Designing an antibody against a Sphingomonas I78 family protein

This site mixes greasy side chains with acidic and basic ones, spread over helices, strands and loops. A binder must cover the nonpolar surface without stranding charges or hydrogen-bonding groups away from water. The target is a peptidase inhibitor I78 family protein from Sphingomonas, and the binder is an antibody Fv.

Target sequence: MTTVATYGLTAAAMIAALAGCATTPPPREPAGPCRVDEAVRMRYVGTRFRLPMRDEMRYATDSRIARVIRPGDITTQDFREDRLNILVDDARRVEGLRCG

Starting design: VH: QVQLVQSGAEVKKPGSSVKVSCKASGGKLSLVPNSWVRQAPGQGLEWMGWINMFNRATNYAQKFQGRVIITADESSNTAYMELNSLKSEDTAVYYCAKYTFRFTKSPSDSDYFILAIWGQGTMVTVSS VL: DIVLTQTPLSLPVSLGDQASISCRSSQSYRNFFNENDVHWYLQKPGQSPKLLIYKVSNRASGVPDRFSGSGSGTDFTLKISRVEAEDLGVYFCSQTLGSFKYTFGAGTKLELK

The two are predicted to dock like this:
């Protein structure tokens, strides 16, 4: 990748767009592997679940995907290293965060 | 080695309140949740509720909803349990306990759900 | 609500006997990982409960191998292969419900004949 202002405004605009992303890049999309450390887990456990928290937790755990598991939900029993499972109880409180 | 040290025994009249403290020492356990369990004389164990020491969120057993207040002071590593509107049936030893984080090696491990460290207990006697 | 029923409530033994304590859950409960979160505690006279067995069959640190746990679904068992004097006291089964809620059995008193 070359930063080039020499190619006129077109080349500068293209390099500036990439350089602009480099200096003020978009938030890096989490890709995994999912990791739940103690501080992240304790930030959420016991609190009422709100939909924006799904993405907050996904980013905080470096997870590419996240799913919310409610009591009685039928879920796959597979393990995915890039997935966060957000367990909630009947009172819609976060009960646990688990990778897989 | 982590220890939980509770406040001393109390004698209370019906209708009053009691507040029991539980201080953790011998380690960094400020994030580890505290639970409270009581045992009436000659009886079994009864779970009362828990507190997340980090965010202060609580969950109470249905039997104690409206009467129990569990609080925490993270800076002093101390949890508190307050039980209001005391009756003679509330005469019991009150234990604090902490869940463990020691089972992190296996995907089947549910570390945070096992009460492994218990305080010495606090006798609360409610009598006329 | 899940109720744990322990049998027997009192278990008189001689030292060296094998002892067996049953815990029956009113409903089958398994956590997210499809595991039973059933634990066993020993409370000796004048002491706090101490964790003995966790997640059905795993011995806690420092627990002798004469203690073993087994079971699945609704039926769980604690066995002591050779009772020693230090094993006397009250045994409680427990179950974690969801992530943090606990329920306890009524206890089984292991005592000398």
């Amino acid at each position: 990748m070359t930063t080039v202002a020499t190619y006129g405004l077109t080349a500068a605009a293209m390099i500036a767009a990439l350089a602009g992303c480099a200096t003020t890049p978009p938030p890096r999309e989490p890709a995994g592997p999912c990791r739940v450390d103690e501080a992240v887990r304790m930030r959420y456990v016991g609190t009422r679940f709100r939909l924006p928290m799904r993405d907050e937790m996904r980013y905080a755990t470096d997870s590419r995907i996240a799913r919310v598991i409610r009591p009685g939900d039928i879920t796959t029993q597979d393990f995915r290293e890039d997935r966060l499972n957000i367990l909630v109880d009947d009172a819609r409180r976060v009960e646990g965060l688990r990778c897989g | 080695q982590v220890q939980l040290v509770q406040s001393g025994a109390e004698v209370k009249k019906p209708g009053s309140s009691v507040k029991v403290s539980c201080k953790a020492s011998g380690g960094k356990l400020s994030l580890v949740p505290n639970s409270w369990v009581r045992q009436a004389p000659g009886q079994g164990l009864e779970w009362m509720g828990w507190i997340n020491m980090f965010n202060r969120a609580t969950n109470y057993a249905q039997k104690f909803q409206g009467r129990v207040i569990i609080t925490a002071d993270e800076s002093s590593n101390t949890a508190y349990m307050e039980l209001n509107s005391l009756k003679s049936e509330d005469t019991a030893v009150y234990y604090c306990a902490k869940y463990t984080f020691r089972f992190t090696k296996s995907p089947s491990d549910s570390d945070y759900f096992i009460l492994a460290i218990w305080g010495q207990g606090t006798m609360v006697t409610v009598s006329s | 609500d899940i109720v744990l029923t322990q049998t027997p409530l009192s278990l008189p033994v001689s030292l060296g006997d094998q002892a067996s304590i049953s815990c029956r859950s009113s409903q089958s409960y398994r956590n997210f990982f499809n595991e039973n979160d059933v634990h066993w505690y020993l409370q000796k006279p004048g002491q706090s409960p101490k964790l003995l067995i966790y997640k059905v069959s795993n011995r806690a640190s420092g627990v002798p191998d004469r203690f073993s746990g087994s079971g699945s679904g609704t039926d769980f068992t604690l066995k002591i292969s050779r009772v020693e004097a230090e094993d006397l006291g009250v045994y409680f089964c427990s179950q974690t419900l969801g992530s943090f809620k606990y329920t306890f059995g009524a206890g089984t008193k292991l005592e000398l004949k």

All structures and binding outcomes here are computed, and none has been tested by experiment. Numbering is sequential along each chain, not by an antibody convention. Each trial modifies the incumbent, the best design so far.

1. What follows from heavy-chain W50N and light-chain F32S? Predicted binding is much weaker, and the incumbent stays. Heavy-chain Trp50 originally rests on target Val45 and Gly46, and light-chain Phe32 on target Ile69, Asn85 and Leu87. The variant cannot be placed reliably, perhaps because small polar side chains leave these surfaces uncovered.

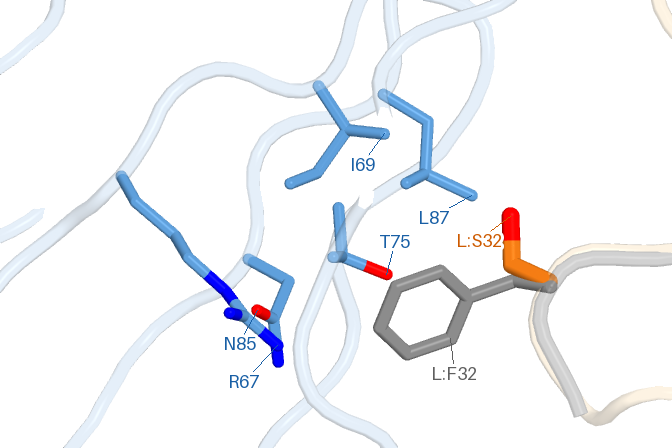
Light-chain F32S, overlaid on the earlier pose near target Ile69 and Leu87, with the old side chain gray, the new one orange and target residues blue. The close-ups each come from a single predicted structure, whose polar contacts are dashed; the text counts only contacts that most of the models share.

2. How do heavy-chain L31G and S110G fare with light-chain S99G? The set is computed to be unfavorable and is dropped. Light-chain Ser99 hydrogen-bonds to target Glu95, which glycine only grazes. Heavy-chain Gly31 remains peripheral, while Gly110 gains a backbone hydrogen bond to target Arg41. Lost bonding and added flexibility may outweigh the gains.

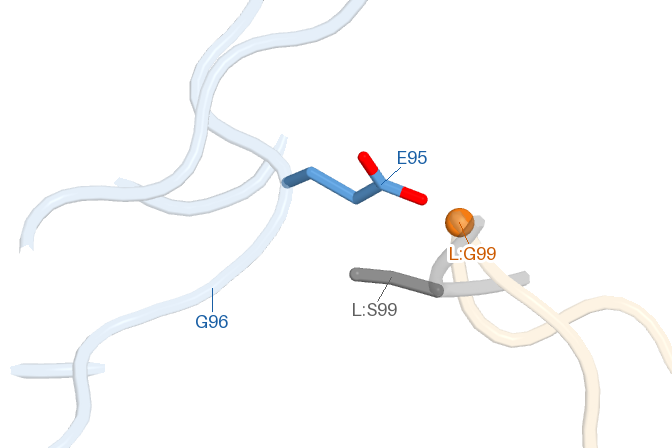
Light-chain S99G beside target Glu95 and Gly96.

3. What about heavy-chain N52V with light-chain F33D and S99E? Predicted binding falls sharply, so none is kept. No dependable pose emerges. Valine cannot reproduce heavy-chain Asn52's hydrogen bonds to the backbone of target Met42 and Val45. The light chain also loses a ring against target Arg98 and puts an acid where serine bonded to target Glu95.

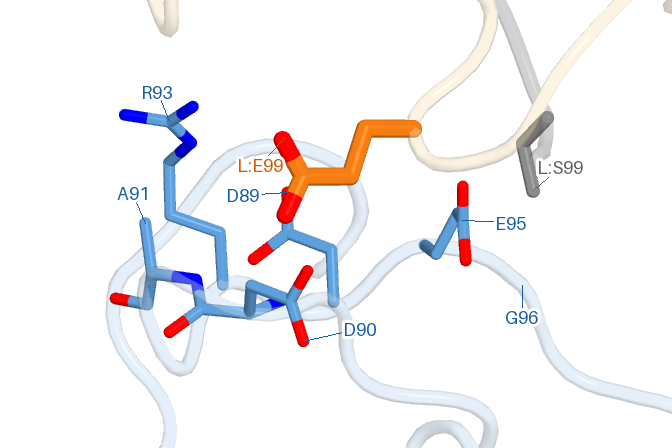
Light-chain S99E, overlaid on the earlier pose near target Asp89 and Glu95.

4. Where do heavy-chain P33L and S108R with light-chain F32Y lead? Predicted binding is stronger, and this becomes the incumbent. Heavy-chain Leu33 keeps contact with target Met42, light-chain Tyr32 still covers target Ile69 and Leu87, and heavy-chain Arg108 newly brushes target Phe79. Elsewhere, heavy-chain Phe103 meets target Arg41, Pro107 meets target Phe79, and Asp111 forms a salt bridge with target Arg98. Better seating of this loop may explain the gain, though no single replacement earns the credit.

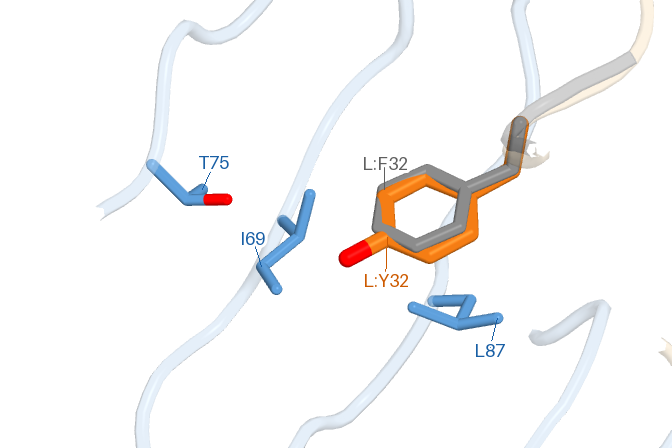
Light-chain F32Y near target Ile69 and Leu87, with the old binder overlaid on the new pose.

5. Do heavy-chain S106D and D109N make a difference? Predicted binding is about the same, and the incumbent stands. Both positions lose touch with target Arg98, including a backbone hydrogen bond from 109. The pose shifts, and light-chain Tyr32 gains hydrogen bonds to target Arg67 and Asn85, possibly offsetting the heavy-chain losses.

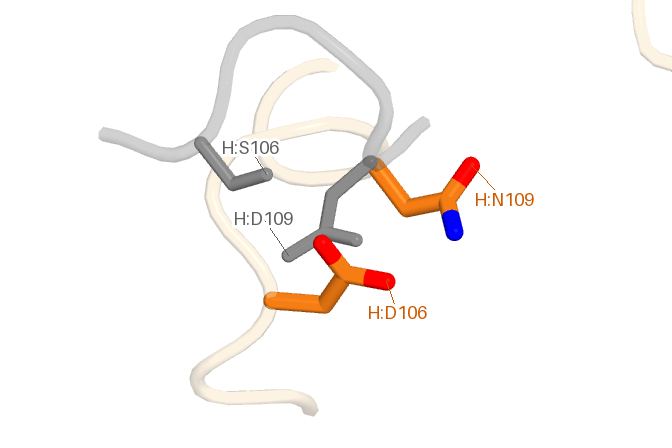
Heavy-chain D109N and S106D, with the old binder overlaid on the new pose and no target residue near enough to draw.

6. What comes of heavy-chain F54Q and T58R plus light-chain Y32H? The set is computed to be roughly neutral and is not adopted. Heavy-chain Gln54 keeps target Met42 but loses Arg43, and the backbone bond from heavy-chain 58 to target Arg93 survives. Light-chain His32 still covers target Ile69 and Leu87 and adds a hydrogen bond to Glu95, perhaps balancing the lost Arg98 salt bridge.

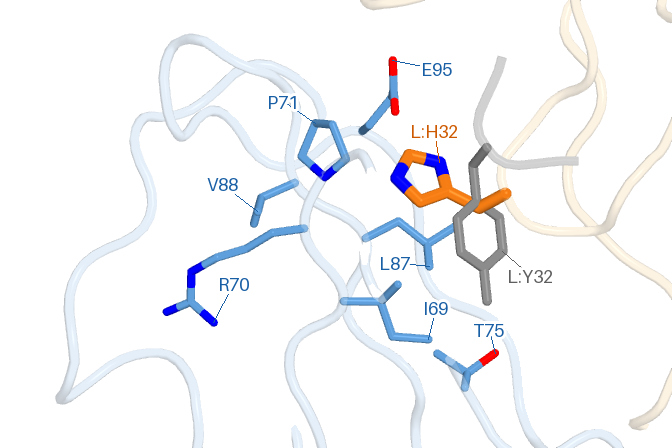
Light-chain Y32H among target Ile69, Leu87 and Glu95.

7. How does heavy-chain N52V do alongside light-chain S99N and F100H? The combination is computed to be strongly unfavorable and is discarded. Its placement is uncertain. In the incumbent, light-chain Ser99 bonds to target Asp89, and Phe100 lies against target Val45 and Glu95. Removing heavy-chain Asn52's amide is again a suspect, but is not tested alone.

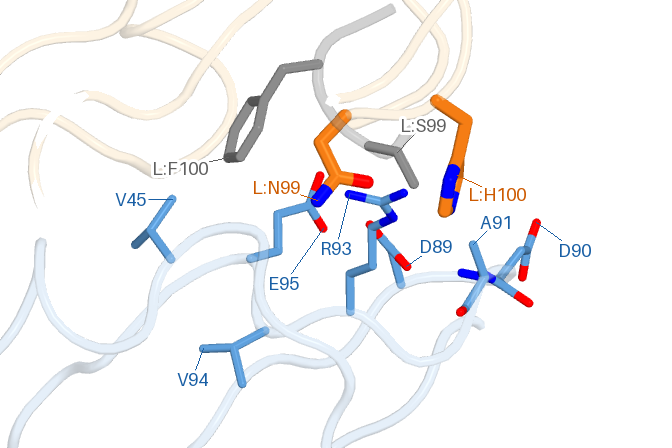
Light-chain S99N and F100H, overlaid on the earlier pose near target Val45, Asp89 and Glu95.

8. What happens with heavy-chain N59D and light-chain S99V? Predicted binding weakens, leaving the incumbent in place. Heavy-chain Asp59 only skims target Arg93, which asparagine lay against, despite their opposite charges. Light-chain Val99 touches target Glu95 but lacks serine's hydrogen bond to Asp89. Either loss could matter.

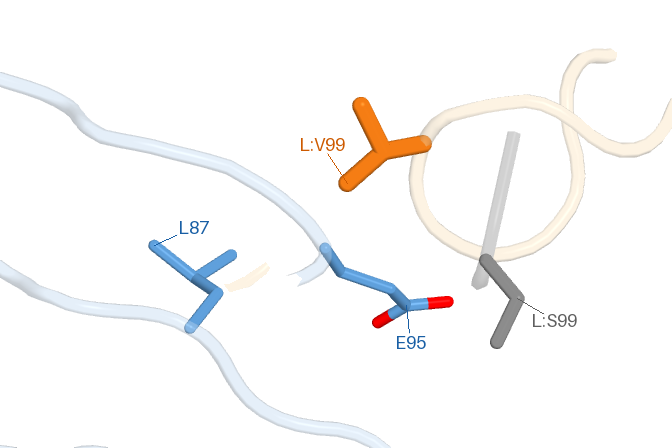
Light-chain S99V near target Leu87 and Glu95, with the old binder overlaid on the new pose.

9. And heavy-chain N52L, F103Y and D111R? Predicted binding is far weaker, and all are rejected. No trustworthy pose results. Leucine cannot supply heavy-chain Asn52's hydrogen bonds, and arginine at 111 turns the partner of target Arg98 into a like charge. These changes obscure any effect of tyrosine at 103, where phenylalanine met target Glu38 and Arg41.

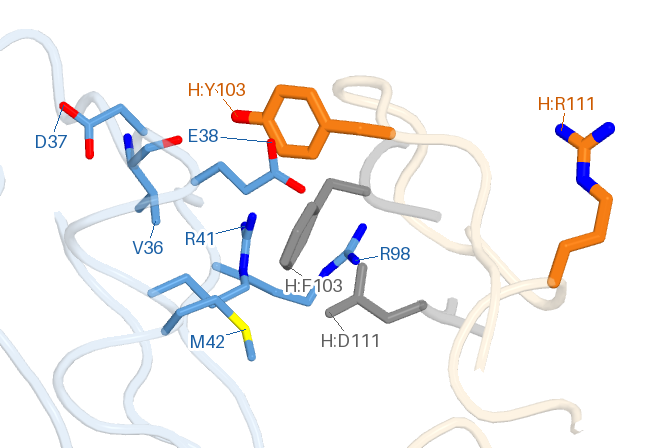
Heavy-chain F103Y and D111R, overlaid on the earlier pose near target Glu38, Arg41 and Arg98.

10. What is the effect of heavy-chain L33V and S110T? The pair is computed to be unfavorable and is set aside. Heavy-chain Val33 still meets target Met42, and Thr110 sits closer against target Arg98 than serine did. Heavy-chain Phe103 leaves target Glu38 and Arg41, but does so in trial 5 without net cost, so the contacts offer no clear explanation.

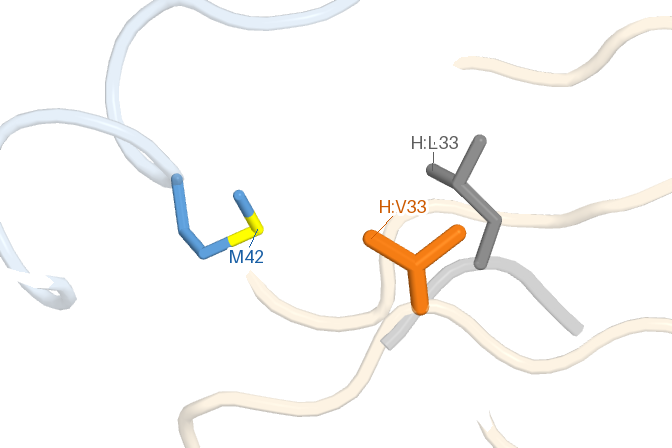
Heavy-chain L33V beside target Met42.

11. How do heavy-chain L31T and N55D combine with light-chain S99T? Predicted binding drops steeply, and the incumbent remains. The model finds no convincing pose. Heavy-chain Leu31 had covered target Glu38, Ala39 and Met42, while Asn55 bonded to the backbone of target Met42, Arg43 and Val45. Aspartate cannot donate to backbone carbonyls, a plausible cause, though reduced nonpolar cover or branching at light-chain 99 may contribute.

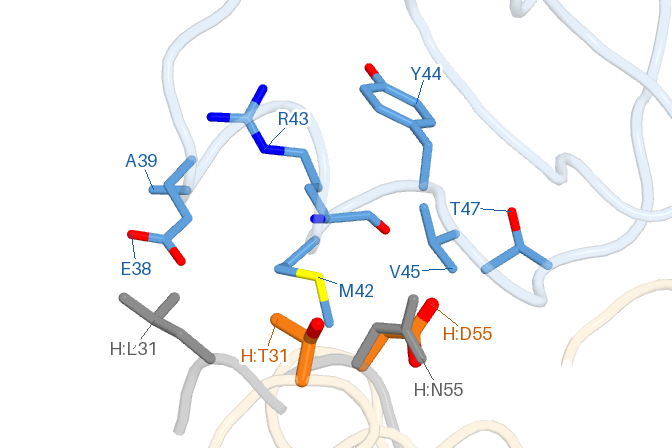
Heavy-chain N55D and L31T, overlaid on the earlier pose near target Glu38, Met42, Arg43 and Val45.

12. What do heavy-chain W50S and S106E with light-chain Y32R bring? Predicted binding is weaker, so they go no further. Light-chain Arg32 retains contact with target Ile69 and Leu87, adding hydrogen bonds and a salt bridge to target Glu95. However, both heavy-chain positions lose their faint contacts, and heavy-chain Asp111's bridge to target Arg98 disappears. The combined losses may outweigh the additions.

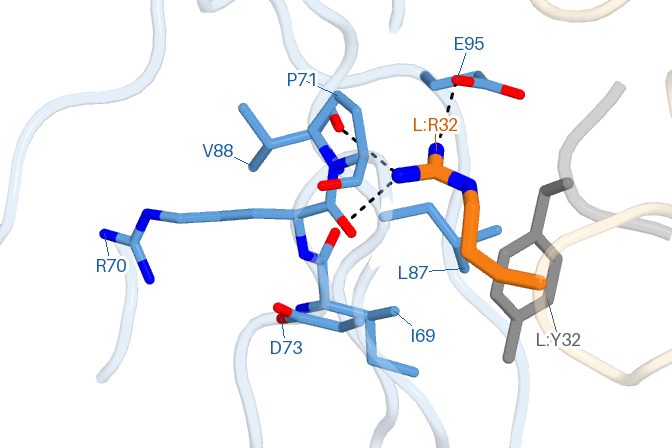
Light-chain Y32R among target Ile69, Leu87, Val88 and Glu95.

13. How does the design respond to heavy-chain P107S and D111S with light-chain S99N? These are computed to be unfavorable and are not retained. Light-chain Asn99 preserves the bond to target Asp89. Heavy-chain Ser107 loses proline's close fit with target Phe79, and Ser111 trades the Arg98 salt bridge for a hydrogen bond to target Arg41. The heavy-chain changes seem the likelier cause.

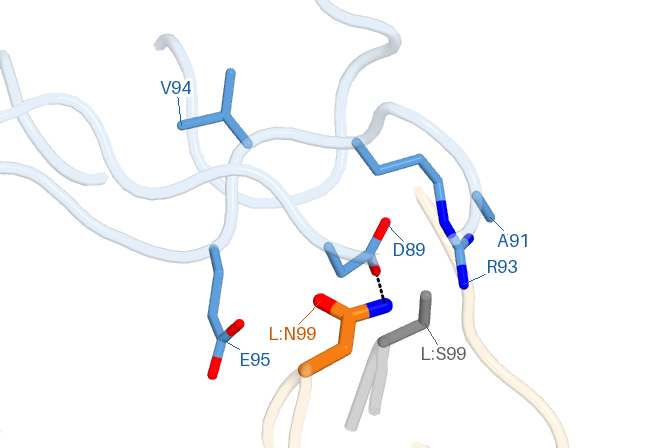
Light-chain S99N near target Asp89 and Glu95.

14. What results from heavy-chain D109S and light-chain T96K? Predicted binding strengthens, and both enter the incumbent. Heavy-chain Ser109 keeps the hydrogen bond to target Arg98, which uses the binder's backbone and needs no acid. Light-chain Lys96 forms a salt bridge with target Glu95, where threonine had no lasting contact. That pairing plausibly helps, though it is not isolated.

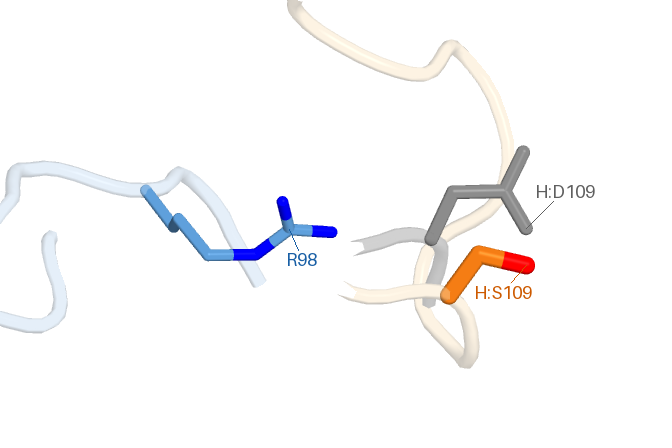
Heavy-chain D109S beside target Arg98.

15. What about heavy-chain N34L and F103Y with light-chain G98F? The set is computed to be favorable and is carried forward. Heavy-chain 103 moves from target Arg41 to Arg98, and the tyrosine hydrogen-bonds to the backbone of target Cys99. Light-chain Phe98 covers target Pro71 and Asp89, where glycine only grazed Asp89 and Glu95. Heavy-chain 34 has no steady contact either way. The aromatic replacements may contribute, and tyrosine at 103 is evidently tolerated here, despite trial 9.

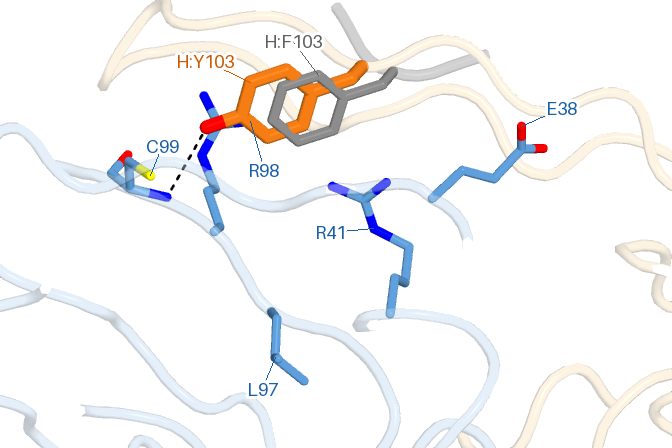
Heavy-chain F103Y near target Arg41, Arg98 and Cys99.

The best design comes from trial 15, with a confidently modelled interface and far stronger predicted binding than the start. It carries heavy-chain P33L, N34L, F103Y, S108R and D109S, and light-chain F32Y, T96K and G98F.

Final design: VH: QVQLVQSGAEVKKPGSSVKVSCKASGGKLSLVLLSWVRQAPGQGLEWMGWINMFNRATNYAQKFQGRVIITADESSNTAYMELNSLKSEDTAVYYCAKYTFRYTKSPRSSDYFILAIWGQGTMVTVSS VL: DIVLTQTPLSLPVSLGDQASISCRSSQSYRNYFNENDVHWYLQKPGQSPKLLIYKVSNRASGVPDRFSGSGSGTDFTLKISRVEAEDLGVYFCSQKLFSFKYTFGAGTKLELK

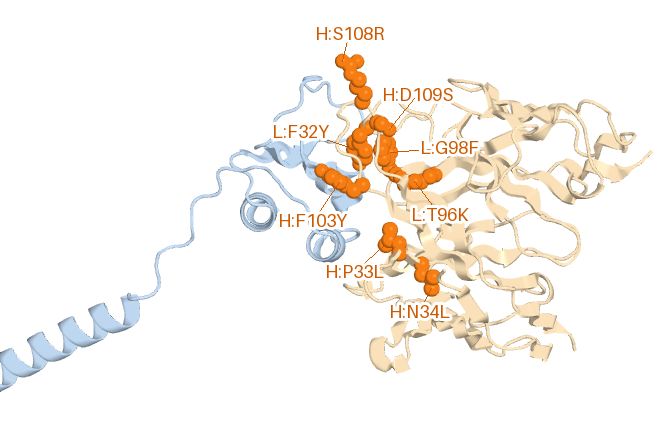
The whole final complex, with the target pale blue, the binder pale orange and side chains that differ from the start as orange spheres.

What does this target want? Because replacements come in groups, individual preferences remain inferences. Around target Met42 to Val45, the predictions favor heavy-chain Asn52 and Asn55 to bond with the backbone, flanked by nonpolar Leu31, Leu33 and Phe54. Around target Arg98 and Phe79, they favor heavy-chain Tyr103, Pro107 and acidic Asp111.

In the light chain, they favor a large side chain at 32 over target Ile69 and Leu87, Lys96 opposite target Glu95, aromatics at 98 and 100, and a small hydrogen-bond donor at 99 near target Asp89. They argue against aliphatic residues at heavy-chain 52, an acid at 55, a base at 111, and shrinking heavy-chain Trp50 or light-chain 32 to a small polar residue.